The target is riboflavin kinase: MSQTHYQNQFKDILGSGAWPGTLNVDLYGDNLSNYRGLRVLAGLEEGEGVEGAVPIRIQGFERSGRSFGGATAFKAEISRGGDDWVPCAILIPDLTRHTRTAEVISSSFLREALPCEDGDEVTIRLI

The starting binder is a nanobody: EVQLVESGGGLVQPGGSLRLSCAASDYSLSTYVVGWYRQAPGKGREFVAAIDTDGNAGYADSVKGRFTISRDNSKNTVYLQMNSLRAEDTAVYYCAAAGEDDPWEVYWGQGTQVTVSS

A model of the two together, with the target as the first chain:
């Protein structure tokens, strides 16, 4: 039931349900600057946002005395390099402490679809 | 278990100011991202502001320039200074915290009423 609350919203963003879990991607250089701009669009930082990025609201919910928060999503694609791009979304929870790490969801299990392991480089682009 | 307690709400005229406080007694807020939300009658709960553990603060567009979130770790308290209040700011204001282990699970306070009446 509670997973359904997030999954229905993720389905609207991704076109199908999300794999249960996030891929966390550490960011550097220009990619970190762009991520900070997404945090601005999510209302978590002051500054300039990212031109063309479209924030999508994720609503929170409560389940069995536990409460789960909202977030802002941005549609994207992710690649291990080359031209093989996998659809995904970057999620920024309202109360995230991540300022240098993107949480990424996809309908695919990204560790197999890319493929990738911890420490591997990937590229993310907004769409 | 651990509770967040809001205070500082009340009745104020348009253009007035209030400072809300969010305190915890059973755990340190210094390791938590803390946010303020509000809920007007008949509406959903709306994000207002958040401050992270590094002191980065952000605000909803509707309150930018009027509200300021701040943190005093020595008092284990987060504040929301609300200036230039308007009737549309009338709501129950909630403090919320999420820690390092799971930023998706949120702990809420009981809420404090803010009423801006002309």
């Amino acid at each position: 039931m509670s997973q359904t609350h997030y999954q229905n919203q993720f389905k609207d963003i991704l076109g199908s349900g999300a794999w249960p879990g996030t891929l966390n991607v550490d960011l550097y250089g220009d990619n970190l600057s762009n991520y900070r701009g997404l945090r601005v669009l999510a209302g978590l930082e002051e500054g300039e946002g990212v031109e063309g990025a479209v924030p999508i609201r994720i609503q929170g919910f409560e389940r069995s005395g536990r409460s789960f928060g909202g977030a802002t999503a941005f549609k994207a694609e992710i690649s291990r390099g080359g031209d093989d791009w996998v659809p995904c979304a970057i999620l920024i929870p309202d109360l995230t402490r991540h300022t240098r790490t993107a949480e990424v969801i996809s309908s695919s299990f990204l560790r197999e679809a890319l493929p990738c392991e911890d420490g591997d480089e990937v590229t993310i682009r907004l769409i | 278990e651990v509770q967040l307690v809001e205070s500082g709400g009340g009745l104020v005229q348009p253009g007035g100011s209030l400072r809300l406080s969010c305190a915890a007694s059973d755990y340190s807020l210094s390791t938590y991202v803390v946010g303020w939300y509000r809920q007007a009658p008949g509406k959903g709960r709306e994000f207002v502001a958040a401050i992270d553990t590094d002191g980065n603060a952000g605000y909803a567009d509707s309150v930018k320039g009027r509200f300021t979130i701040s943190r005093d770790n020595s008092k284990n308290t987060v504040y929301l200074q609300m200036n230039s209040l308007r009737a549309e700011d009338t709501a129950v204001y909630y403090c919320a915290a999420a820690g390092e282990d799971d930023p998706w699970e949120v702990y809420w306070g009981q809420g404090t009423q803010v009423t801006v009446s002309s």

Residues are numbered sequentially along each chain, without an antibody numbering scheme. The nanobody's CDR3 lies against the target's R66–F68 strand and a largely nonpolar patch formed by Y6, A71, L91 and P93. Its CDR2 faces the target's helical R39 and G43–E46 loop, while CDR1 and the framework meet the target's D94–R97 loop.

Every structure and binding outcome here is computed, and none has been tested by experiment. Each mutant is compared with the baseline, the best design so far, and its substitutions are kept only if it takes over that role.

What does A57T+G58R+D101E do? The binder's A57 and G58, in CDR2, only brush the target's loop around L44, and D101 in CDR3 has no steady partner. The mutant is predicted to bind far more weakly, with no reliable placement on the target. Lightly engaged positions may still have little room for larger side chains.

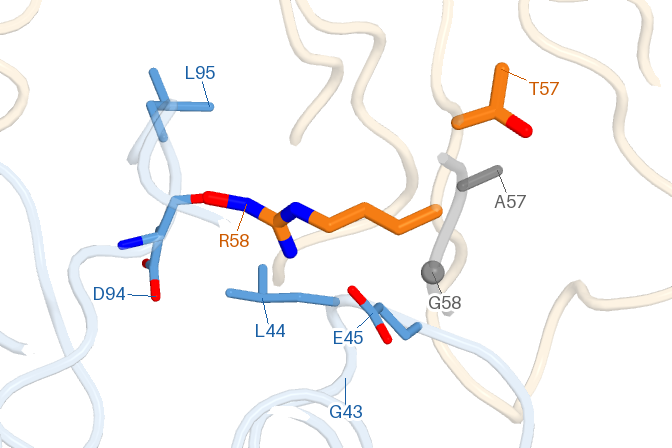
G58R and A57T near the target's G43, L44 and E45, with old side chains gray, new ones orange and target residues blue. These views use one predicted model apiece and draw its polar contacts as dashes; the discussion ignores those that don't recur across predictions.

How about G58W+E100P+E105N? Besides G58, this changes two CDR3 glutamates: E100 rests on the target's R97, and E105 lies against F68 and forms a salt bridge with R66. Predicted binding is much weaker, and no convincing complex emerges. Asparagine cannot supply the charge for that bridge, and proline restricts the backbone, so there are several suspects.

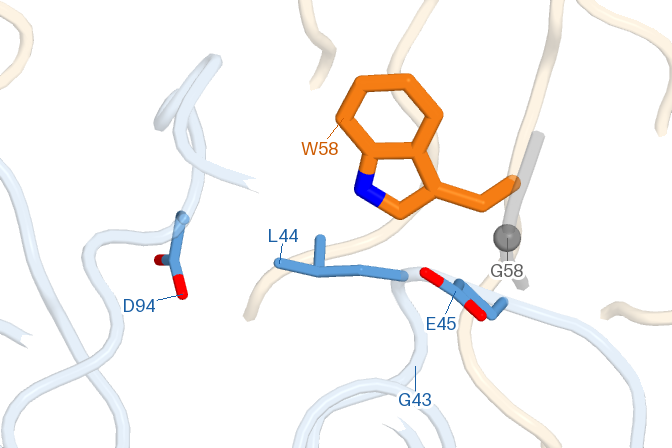
G58W beside the target's G43, L44, E45 and D94.

What happens with V33Y+G58I+W104Q? Along with G58, it replaces CDR1's V33, which touches the target's L95 and R97, and CDR3's W104. That tryptophan sits on the target's nonpolar patch and hydrogen-bonds to E103 and the G69 backbone. This mutant is predicted to bind far more weakly and cannot be positioned with confidence. Glutamine probably covers the patch poorly, though the other substitutions may contribute.

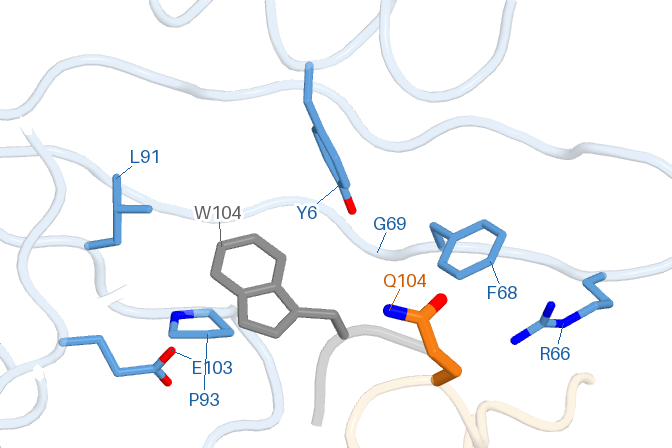
W104Q, laid onto the baseline pose, among the target's Y6, L91, P93 and E103.

Where does G58S+Y59H+E100R lead? G58's neighbor Y59 lies against the target's E46 and makes a backbone hydrogen bond with G43, while the binder's E100 touches R97. It leads to much weaker predicted binding and an unresolved pose. Arginine at 100 could repel the target's R97, and even serine may be awkward at 58.

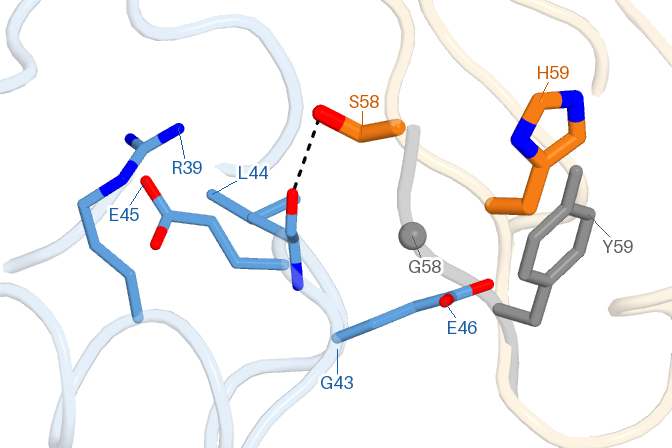
G58S and Y59H along the target's G43–E46 loop.

What if the changes all fall in CDR2, as in N56D+A57T+G58Y? The binder's N56 grazes the target's R36, R39, L44 and T99, and the other two only skim the loop around L44. The mutant is predicted to bind far more weakly, without a dependable pose. So little contact was at stake that a disturbed CDR2 shape seems plausible.

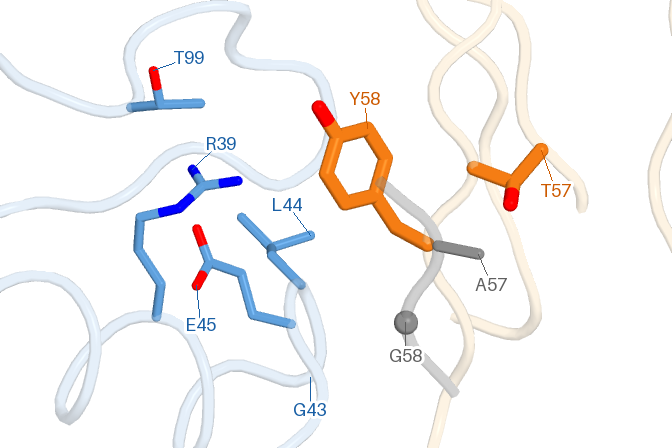
G58Y and A57T near the target's R39, G43, L44 and E45.

And A57R+Y59R+W104Y? The binder's A57 and Y59 both face the target's E46, and W104 occupies the nonpolar patch. This one is predicted to bind more tightly and becomes the baseline. R57 gains a backbone hydrogen bond with the target's E46, while R59 forms a salt bridge to it and keeps the G43 backbone bond. Y104 preserves both of tryptophan's hydrogen bonds, giving up the target's A71 and reaching M1. Positive charge likely suits the acidic loop, but no single substitution can claim the gain.

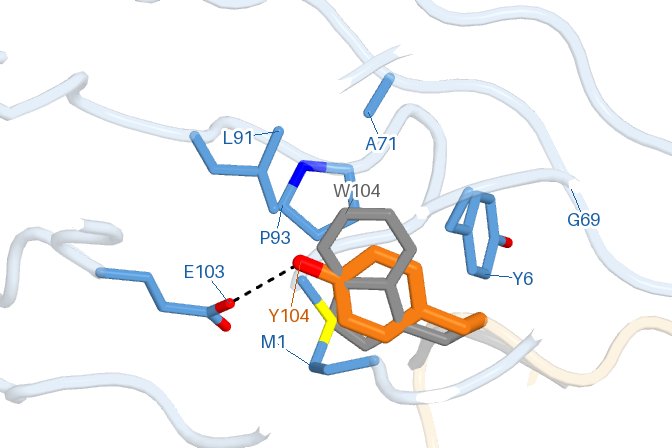
W104Y among the target's M1, Y6, A71, L91, P93 and E103.

How does G58A+A97F+Y104N compare? The binder's G58 lightly touches the target's L44 loop, its A97 in CDR3 brushes L95, and Y104 covers the patch. Binding is expected to be much weaker, and the nanobody finds no clear position. Asparagine lacks the ring that covered the patch, and phenylalanine may be too bulky at 97.

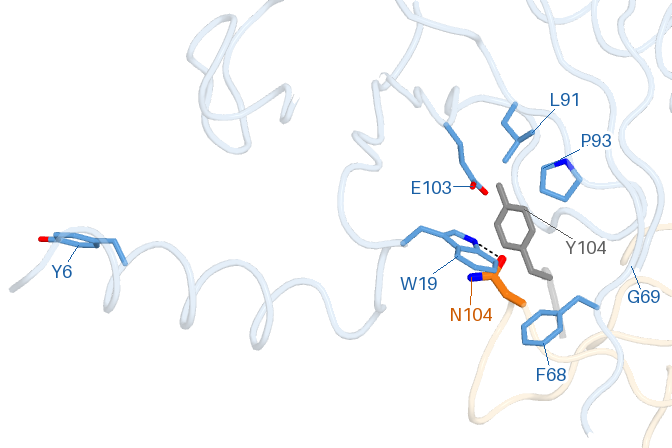
Y104N near the target's Y6, L91, P93 and E103.

What follows from D52E+R57K+P103D? In CDR2, D52 pairs with the target's R39 and R57 bonds to the E46 backbone; in CDR3, P103 rests on P93. The mutant is predicted to bind more weakly. E52 keeps its salt bridge, but K57 loses the backbone bond. D103 gains a salt bridge with the target's R97 while approaching the negatively charged E103. Around the target's R97, the binder's G99 gains a backbone bond as T31 and E100 lose their contacts. Repulsion and lost contacts may outweigh the new bridge.

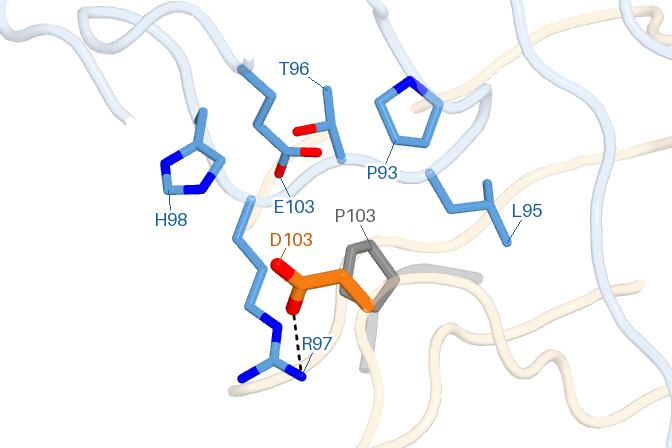
P103D near the target's P93, R97 and E103.

What about T53W+R57K+A98Y? CDR2's T53 hardly reaches the target's R97, R57 holds the E46 backbone, and CDR3's A98 sits against L95. The prediction is for far weaker binding. Yet W53 now lies on the target's R97, K57 keeps the backbone bond, Y98 touches P93 and L95, and the binder's D102 gains a salt bridge with R66. Meanwhile, the binder's E100 and P103 lose their hold on R97 and P93. The new rings may displace CDR3, though the contacts do not fully explain so large a drop.

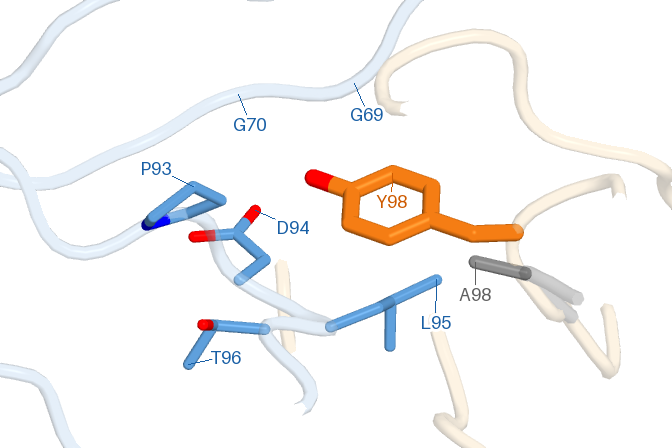
A98Y beside the target's P93, D94 and L95.

What is the effect of G35N+G99I+V106F? The binder's G35 in CDR1 and G99 in CDR3 graze the target's L95 and R97, respectively. V106 touches L95 and makes a backbone hydrogen bond with S67. The mutant is predicted to bind much more weakly, and its pose is uncertain. All three residues grow, which may crowd the space around the target's L95.

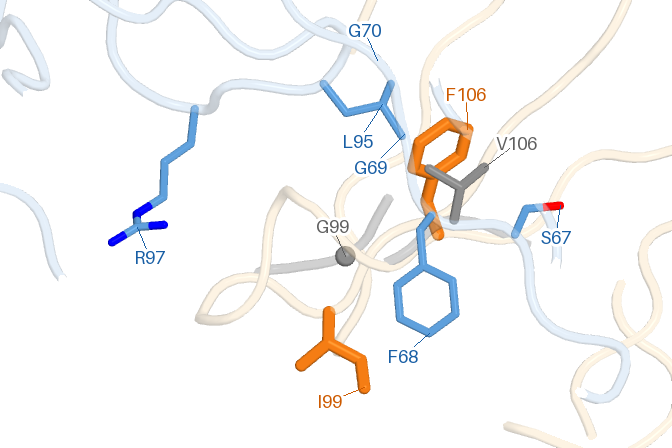
V106F and G99I near the target's S67, F68, L95 and R97.

How does R57T+R59Y+Y104W fare? The binder's two arginines engage the target's E46, and Y104 lies on the patch. Predicted binding is far weaker, with no trustworthy complex. Since two substitutions restore starting residues, this sequence differs from the start only by A57T. That points to threonine, whose branch close to the backbone may fit poorly at 57.

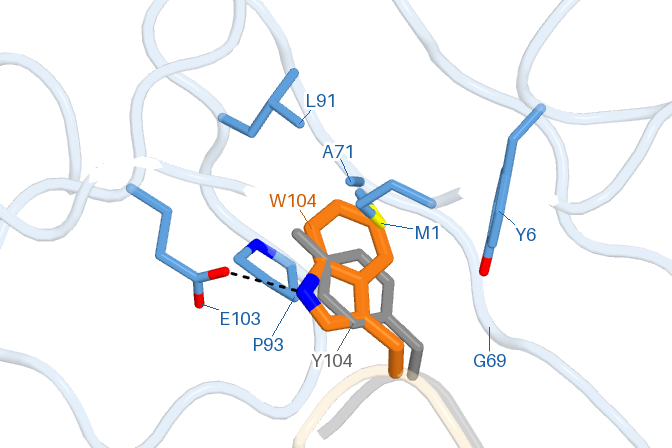
Y104W among the target's M1, Y6, A71, L91 and P93.

And if we make N56S+R57Y+Y104H? In this baseline, the binder's N56 hydrogen-bonds to the target's R36, R57 bonds to the E46 backbone, and Y104 covers the patch. The result is predicted to bind far more weakly and has no settled pose. Serine may fall short of R36, tyrosine removes a positive charge beside the acidic loop, and histidine offers a smaller, more polar ring.

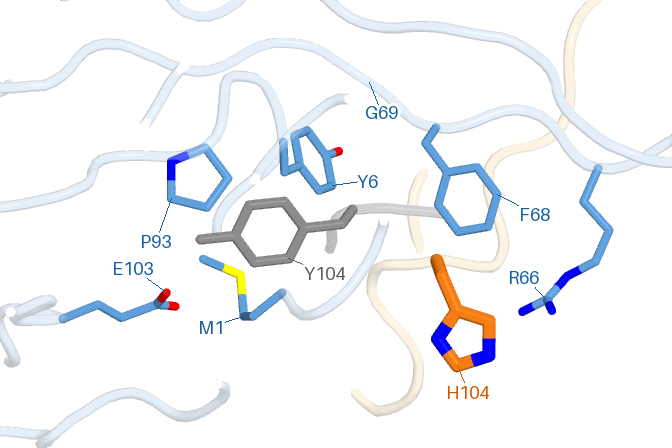
Y104H, laid onto the baseline pose, near the target's M1, Y6, P93 and E103.

What does CDR3 make of A96M+A98K+P103E? Its A96 brushes the target's L95, A98 presses against it, and P103 contacts P93. Much weaker binding is predicted, and the placement is unreliable. Long charged side chains probably suit these nonpolar partners poorly, and the new glutamate could be repelled by the target's E103.

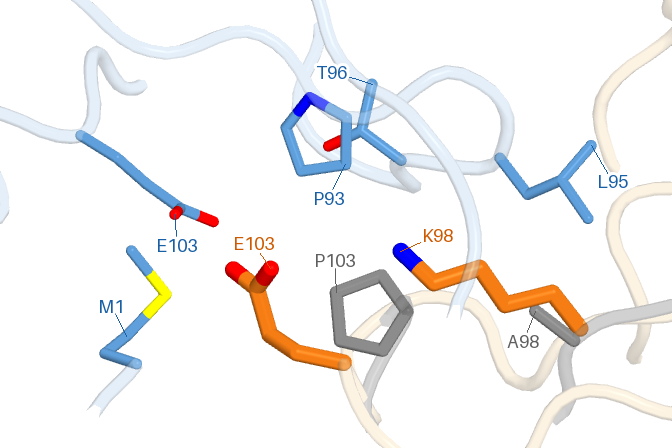
P103E and A98K, laid onto the baseline pose, near the target's P93, L95 and E103.

Where does R59G+A98S+Y104W leave us? The binder's R59 bonds to the target's G43 backbone and bridges to E46, A98 touches L95, and Y104 lies on the patch. The mutant is predicted to bind more tightly, so it is the new baseline. G59 keeps the backbone bond, which needs no side chain, and the binder's R57 takes over the salt bridge to E46. S98 still touches the target's L95, and W104 regains A71 while retaining M1. The framework's K64 also gains a hydrogen bond to the target's V40 backbone. Fuller coverage of the patch and a closer CDR2 fit may both help, but their effects cannot be separated.

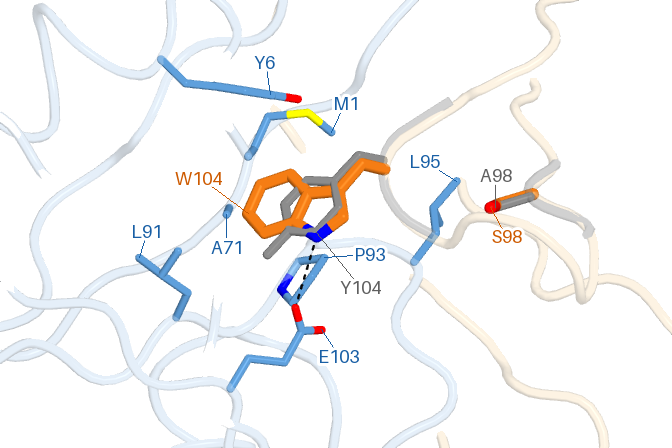
Y104W and A98S near the target's Y6, A71, L91, P93 and L95.

What comes of R57T+G58Y+E105L? The binder's R57 holds the target's E46 through both backbone and charge, G58 skims the same loop, and E105 engages R66 and F68. It is predicted to bind far more weakly, with no credible pose. Neither threonine nor leucine can form a salt bridge, so both ends of the interface probably suffer.

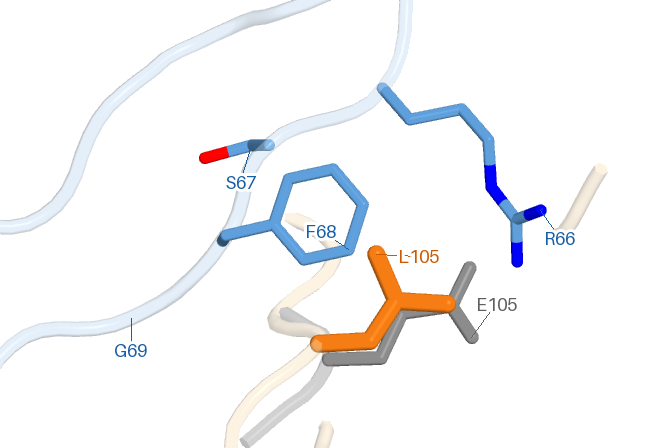
E105L beside the target's R66, S67 and F68.

How do things stand with V33W+A50Y+G58Y? The binder's V33 rests on the target's L95 and R97, CDR2's A50 lightly touches G43, L44, D94 and L95, and G58 borders L44. Predicted binding weakens sharply, and no firm placement remains. Three large rings may simply hold the two surfaces apart.

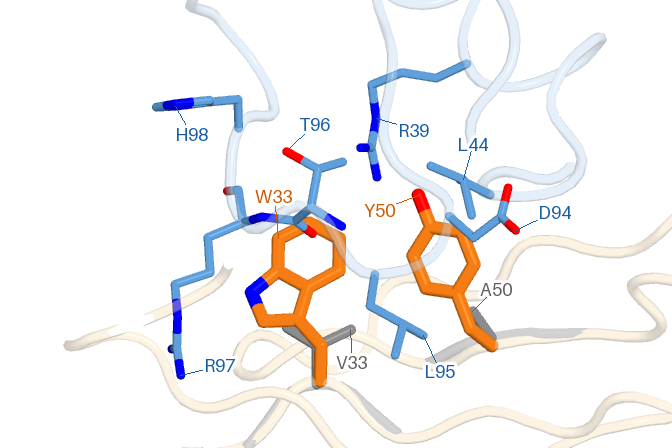
V33W and A50Y, laid onto the baseline pose, near the target's L44, D94, L95 and R97.

What happens with G58R+S98G+D102Y? The binder's G58 skims the target's L44 loop, S98 contacts L95, and D102 in CDR3 grazes R66 and F68. This mutant is predicted to bind much more weakly, in a shifted pose. R58 lies on the target's L44 but comes near the like-charged R39, G98 nearly loses L95, and Y102 only brushes M1, S2 and Q3. In the framework, K64 gains a salt bridge with the target's E46, but Y37 loses its packing on D94, and F47 comes away from G43 and L44. A side chain at 58 may be wedging the framework off the target.

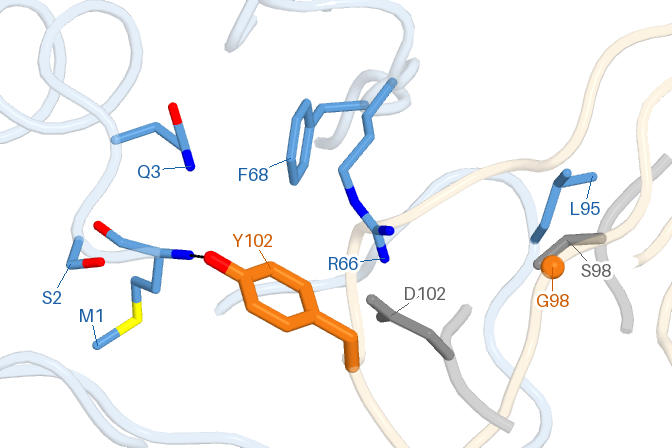
D102Y and S98G near the target's M1, S2, Q3, R66 and L95.

The best design overall is therefore the R59G+A98S+Y104W mutant, which differs from the start by A57R+Y59G+A98S: EVQLVESGGGLVQPGGSLRLSCAASDYSLSTYVVGWYRQAPGKGREFVAAIDTDGNRGGADSVKGRFTISRDNSKNTVYLQMNSLRAEDTAVYYCAASGEDDPWEVYWGQGTQVTVSS

It is predicted to bind far more tightly than the starting nanobody, although confidence in its modelled interface is only moderate.

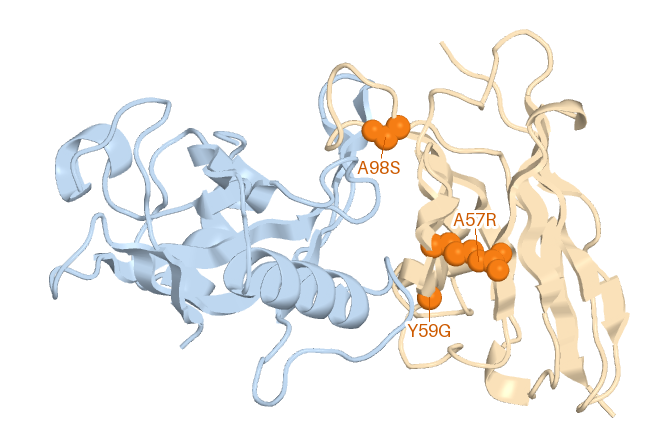
The whole final complex, with the target pale blue, the binder pale orange and side chains that differ from the start shown as orange spheres.

For this target, the predictions favor a large aromatic residue at binder position 104, tryptophan or tyrosine, that covers the nonpolar patch and hydrogen-bonds to the target's E103. They favor complementary charges around it: the binder's R57 opposite E46, D52 opposite R39 and E105 opposite R66. Backbone bonds from binder positions 57, 59, 104 and 106 tie down the target's loop and strand, and glycine is enough at 59. Compact side chains at 33, 98 and 106 suit the target's L95, while the framework's Y37 and F47 stay against D94 and the L44 loop.

The predictions also favor keeping glycine at binder position 58. Every mutant that replaces it is predicted to bind far more weakly, though it is never changed alone. With the same caution about combined substitutions, they argue against threonine at 57, smaller polar residues at 104, acids at 103, and added bulk around the target's L95.